# Side-chain swaps in a nanobody against a bacterial RidA family protein

The starting design was a 117-residue nanobody, modelled against a helix and the neighbouring strands of a bacterial RidA family protein. All structures and outcomes here were computed, and none was checked by experiment.

Target sequence: MSQGVRVKDTLYISGQFSHDMQGEFIGAGDIERQTQQTLDNLDRVLAGFGAERSNLAYVEIYLTDVQAHFEPCVALFKRYVGAHRPAGSLIGVTGLASPEQLVEISAIAHLN

Starting nanobody: EVQLVESGGGLVQPGRSLTLSCAASGFDLDDTLFGWYRQAPGKQRELVAAIFGFFPYYADSVKGRFTISRDNAKNSIYLQMNSLRPEDTALYYCAALDLDEDRKKYWGQGTQVTVSS

Modelled complex:
Amino acid sequence: MSQGVRVKDTLYISGQFSHDMQGEFIGAGDIERQTQQTLDNLDRVLAGFGAERSNLAYVEIYLTDVQAHFEPCVALFKRYVGAHRPAGSLIGVTGLASPEQLVEISAIAHLN
Amino acid sequence: EVQLVESGGGLVQPGRSLTLSCAASGFDLDDTLFGWYRQAPGKQRELVAAIFGFFPYYADSVKGRFTISRDNAKNSIYLQMNSLRPEDTALYYCAALDLDEDRKKYWGQGTQVTVSS
């Protein structure tokens, strides 16, 4: 599965999670570290398509423990998007693909 | 000074509706995460619904029945609760989180919702 697909002016961005440039999982037990690494990875995919954070139109945030992790995750996401306000949803799930994974973010972006 | 004041709680029969209101004075509504929490006797306080601009969240137990909204002109956050069940009985709190530098969280005093036959 690719990191993203461009169809005309729309980018469909695969779920990002907390892996480093070598594919190693980062931040077990640490929602803030995982969220930041996930956002860094999202930003890298956007840049690869010549896009930036202000091109985000819709995001889905998945958390394995919303009660515990909602606040720190949303605070970091708000800092990441700044004044930009994409549409989106935050969704609680029982698990994600990696056993230590607390967060995953997928997105749709629009180019001019 | 910031303040959160809930209202609209009460005693209702199962299947009925209530609307909770939270007057949120002193907050920049565009930079604040607002949520409704509830605490049933003997249980921990749990997040029921939250809103930050475009970002609604609902707990699974209330999804499809509850709707959170905000009215910036009235500095108010609402929780529309439909199809109420006895397990929705709890003290409901409005909460605000400043998402900027200190992530400080503020709580209202709570409004009681009791659902019984």

Numbering is sequential along each chain. The nanobody's L33, L47, A50 and Y57 gathered around F70 on the target helix, while F55 in its CDR2 loop lay against the strands. Its charged residues in CDR1 and CDR3 formed salt bridges with target E32, E71, K78 and R85. Each variant was compared with the reference, meaning the best design so far, and all swaps were in the nanobody.

## Y57S

Serine replaced Y57 in CDR2, whose ring rested on target V66, F70 and L90. Predicted affinity decreased, and the swap was dropped. The nanobody could no longer be placed reliably, probably because a small polar side chain could not cover this hydrophobic patch.

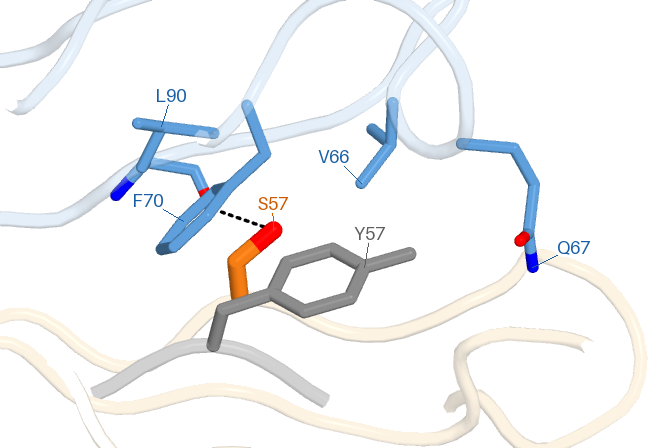
Y57S beside target V66, Q67, F70 and L90, with the old side chain gray, the new one orange and target residues blue. Here and below, any dashes link polar atoms that lie close in one sampled model; a bond that most other predictions lack is treated as absent in the text.

## F54L/L99D/R103N

These swaps replaced F54, which lay against target R85; L99, which touched A75 and K78; and R103, which paired with E32 and touched A75. Predicted affinity was about the same, so the reference stood. The new residues made glancing contacts at most, and nanobody D100 lost its salt bridge to target K78, suggesting that these interactions added little net benefit.

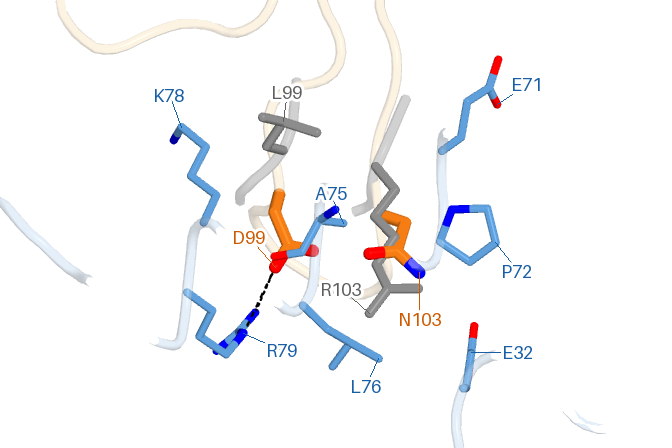
R103N and L99D near target E32, A75, K78 and R79.

## F54Y

A hydroxyl was added to the F54 ring beside target R85. The modelled interaction hardly changed, and the swap was not kept. Tyrosine found no stable contact, so the original contact with R85 was probably dispensable.

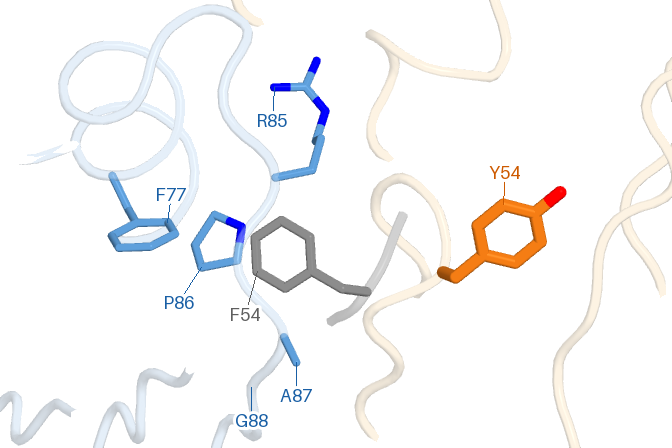
F54Y near target F77, R85 and P86.

## R103V

Valine replaced R103, which paired with target E32 but also sat near the positive R79. Predicted affinity held steady, and arginine stayed. Valine only grazed target A75 and R79; relief of charge repulsion may have offset the lost salt bridge.

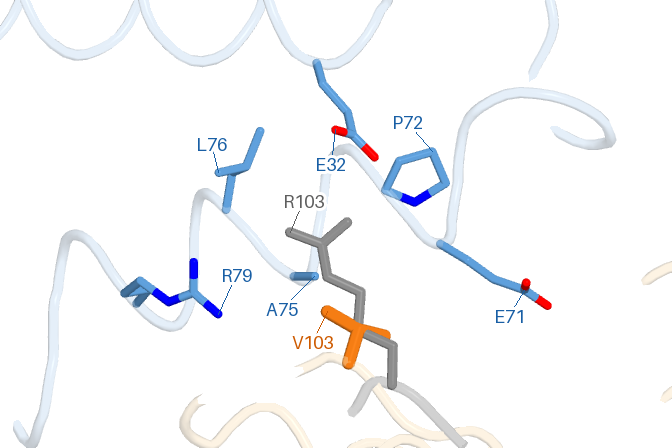
R103V near target E32, A75 and R79.

## F54L

Leucine was tried alone in place of F54, the ring against target R85. Little changed in predicted affinity, and the reference stood. Leucine had no lasting partner, and the bridge from nanobody D100 to target K78 disappeared. Neither lost contact seemed essential.

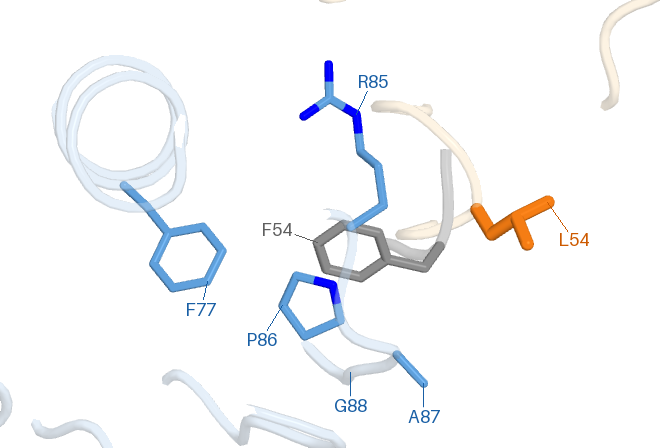
F54L near target F77, R85 and G88.

## D31G/L33F/D100G

Glycines replaced D31, paired with target K78 and R85, and D100, paired with K78, while phenylalanine replaced L33 against target F70. The modelled interaction got weaker, and the variant was set aside. No dependable binding position emerged. Lost charges, looser loops or crowding near F70 could each have contributed.

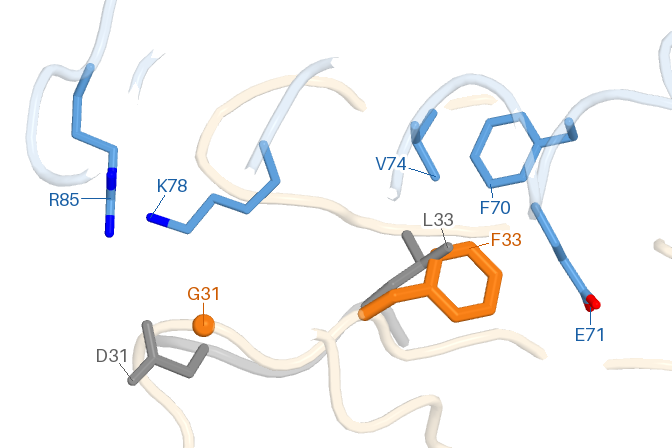
L33F and D31G near target F70, V74, K78 and R85.

## F54G/P56L/Y57F

Three CDR2 residues changed together: F54, against target R85; P56, brushing G88 and L90; and Y57, over V66, F70 and L90. Predicted affinity increased, and this variant became the reference.

G54 lightly touched target G88 and S89, L56 grazed F70, and F57 rested on V66, Q67 and F70. Nanobody F55 gained contact with F70, while L47 lost its contacts with Q67 and F70. Removing a bulky ring and a rigid proline may have let the loop settle differently, though this variant could not apportion the gain.

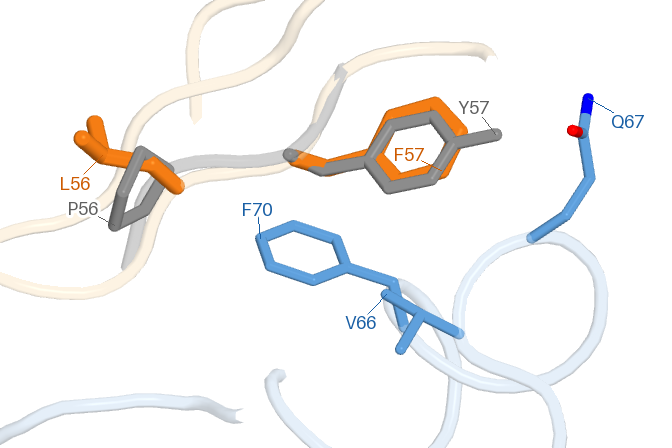
Y57F and P56L near target V66, Q67 and F70, with the old nanobody laid onto the new pose.

## F52Y

Tyrosine replaced F52 in CDR2, which lay against target V74 and K78. The modelled interaction was about as strong, and phenylalanine stayed. Both contacts persisted, suggesting that the ring did the work and the hydroxyl was merely tolerated.

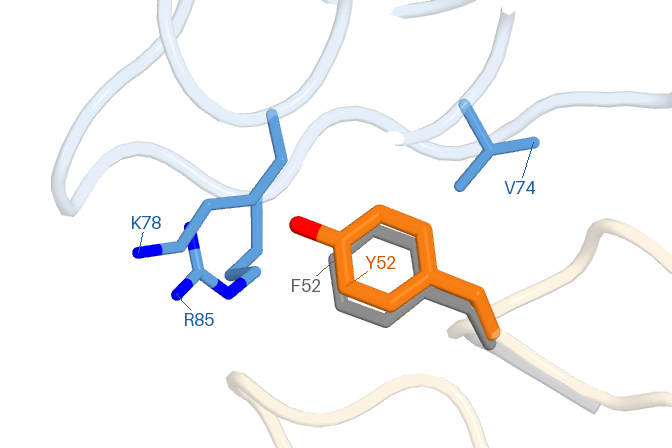
F52Y near target V74, K78 and R85.

## D31N/F57Y/D100S

This variant neutralised D31, which touched target K78 and paired with R85, and D100, which paired with K78. It also added a hydroxyl to F57, over target V66, Q67 and F70. Predicted affinity barely moved, leaving the reference in place.

Both salt bridges vanished, but nanobody D30 formed one with R85, and Y57 hydrogen-bonded to Q67. These and other new polar contacts may have compensated.

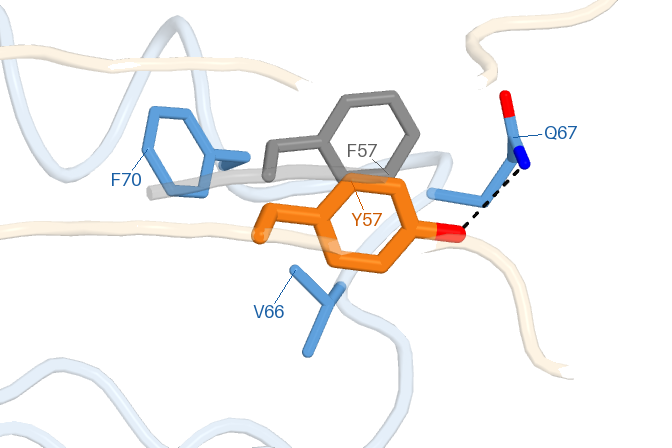
F57Y near target V66, Q67 and F70.

## D30Y

Tyrosine replaced D30 in CDR1, which shared a backbone hydrogen bond with target R85. There was no appreciable change in predicted affinity, and the swap was not kept. The ring leaned against R85 instead, apparently an even exchange.

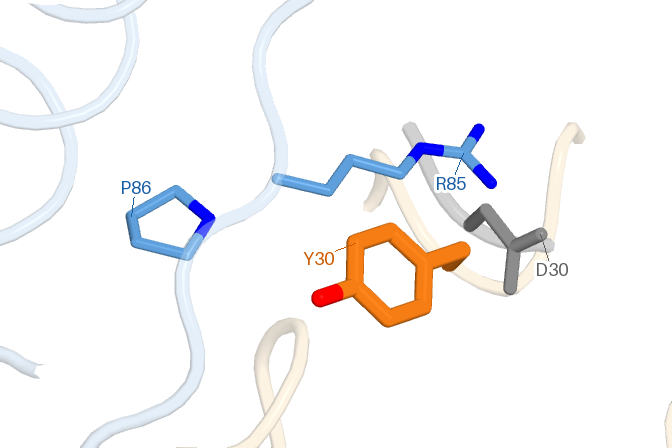
D30Y near target R85 and P86.

## F52E

Glutamate replaced the F52 ring over target V74 and K78. Predicted affinity decreased, so phenylalanine remained. E52 still touched V74 and formed a salt bridge with K78, but nanobody D100 lost its own bridge to that lysine. Trading one ion pair for another probably could not repay the loss of aromatic surface.

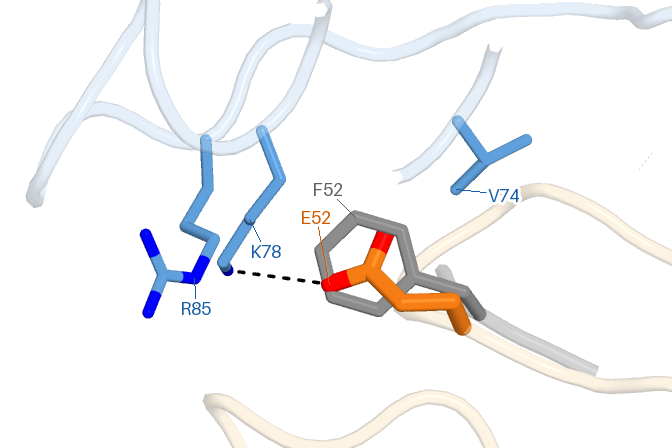
F52E near target V74, K78 and R85.

## F55Y

Tyrosine replaced F55, which sat among target V59, I61, F70, V74, F77 and the strand from G88 to L90. The modelled interaction weakened, and the swap was dropped. Y55 hydrogen-bonded to the backbone of target A87 but lost I61, F70, V74 and L90. Satisfying the hydroxyl likely drew the ring away from its hydrophobic partners.

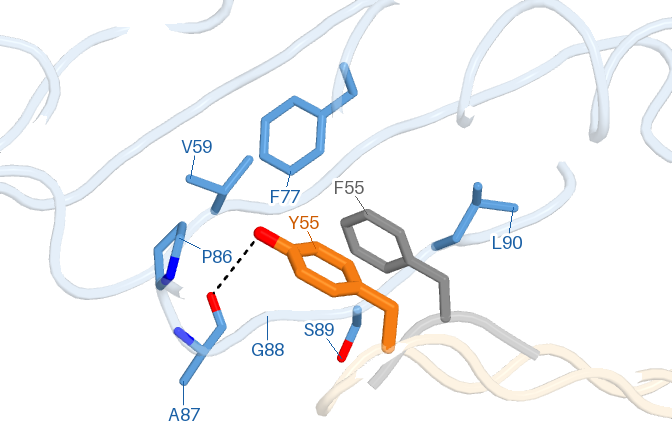
F55Y near target V59, F77, A87 and G88.

## K105H

Histidine replaced K105 in CDR3, which only brushed target E71 in this reference. Predicted affinity stayed level, and lysine was retained. Histidine hydrogen-bonded to E71, a contact that may have gained little in competition with water.

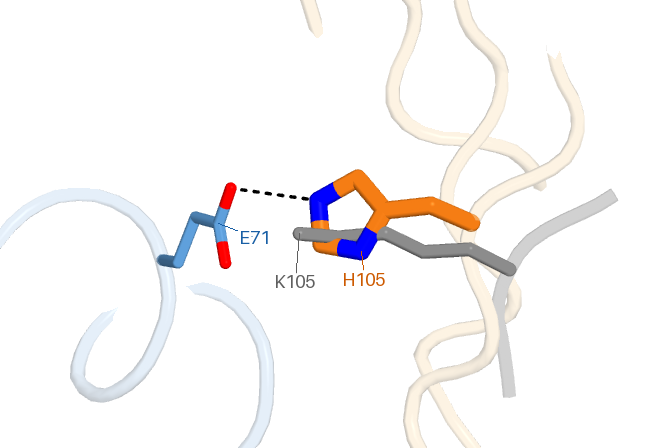
K105H beside target E71.

## G54Y

Tyrosine replaced G54, which lightly touched target G88 and S89. The result was a weaker modelled interaction, and glycine stayed. The ring only skimmed target P86, A87 and G88. Since phenylalanine, leucine and tyrosine had earlier performed alike here, glycine's small size or backbone freedom probably suited the approach to the strand.

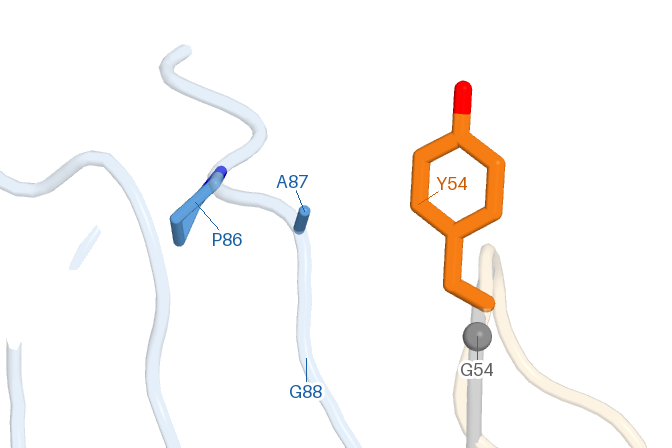
G54Y near target P86, A87 and G88.

## L33V

The shorter valine replaced L33 in CDR1, which contacted target F70 and V74. Predicted affinity increased greatly, making this variant the reference.

V33 kept only the F70 contact. Nanobody D31 gained a salt bridge and a backbone hydrogen bond with target K78, and L47 regained its hydrogen bond to Q67, while F52 and F55 lost some hydrophobic contacts. A smaller side chain may have let the helix seat better, although the contacts do not explain the size of the gain.

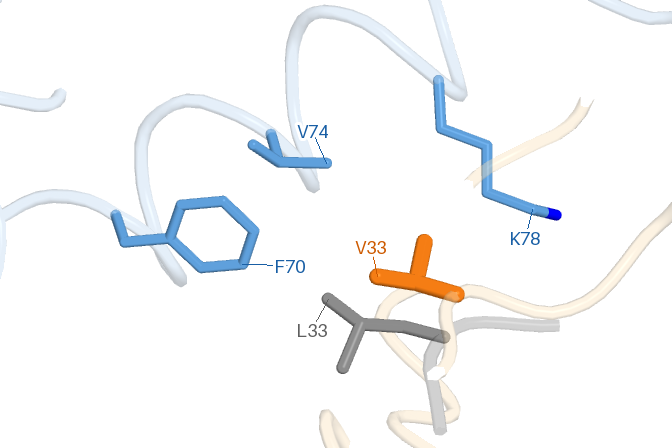
L33V near target F70, V74 and K78.

## F55L

Leucine replaced F55, which now touched target I61, F77, G88, S89 and L90. The modelled interaction got stronger, and the swap was kept. Leucine retained all these partners except L90, and nanobody F52 gained contact with F77. Taken with F55Y, this suggested that the site preferred a compact, wholly nonpolar side chain.

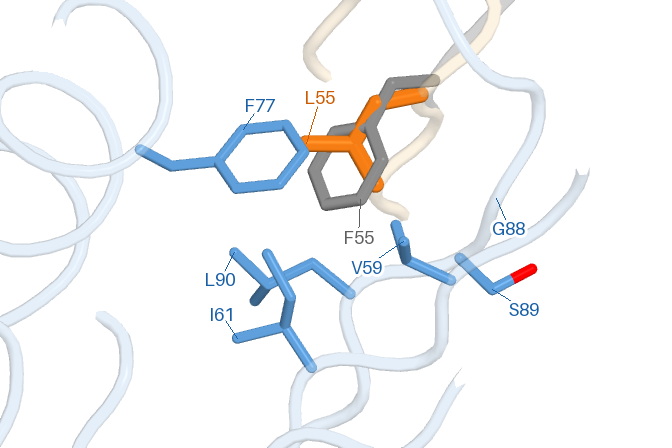
F55L near target I61, F77, G88 and S89.

## What the predictions favor

The best design carried L33V/F54G/F55L/P56L/Y57F, with a confidently modelled interface and far higher predicted affinity than the start.

Final nanobody: EVQLVESGGGLVQPGRSLTLSCAASGFDLDDTVFGWYRQAPGKQRELVAAIFGGLLFYADSVKGRFTISRDNAKNSIYLQMNSLRPEDTALYYCAALDLDEDRKKYWGQGTQVTVSS

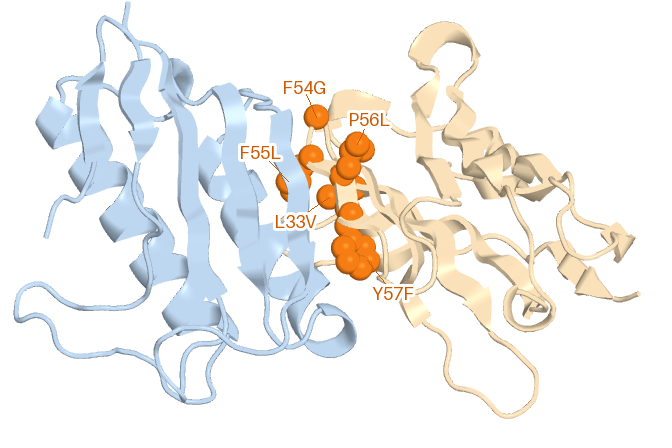
The final complex, with the target pale blue, the nanobody pale orange and side chains that differ from the start as orange spheres.

The predictions favored hydrophobic cover of the target helix together with a close approach to the strand. In the final model, nanobody V33, L47, A50 and L97 surrounded target F70, while the backbones of G54 and L56 hydrogen-bonded to the target backbone at G88 and, for L56, also L90.

On the nanobody, the preferred pattern was a small hydrophobic residue at 33, an aromatic ring at 52 against target F77 and K78, glycine at 54, leucine at 55 against I61 and F77, and an aromatic ring at 57 over V66. Positions 30, 99, 100, 103 and 105 were more forgiving, so their contacts appeared secondary. The predictions argued against serine at 57, bulk at 54, and giving up nonpolar contact at 52 or 55 for a salt bridge or hydrogen bond.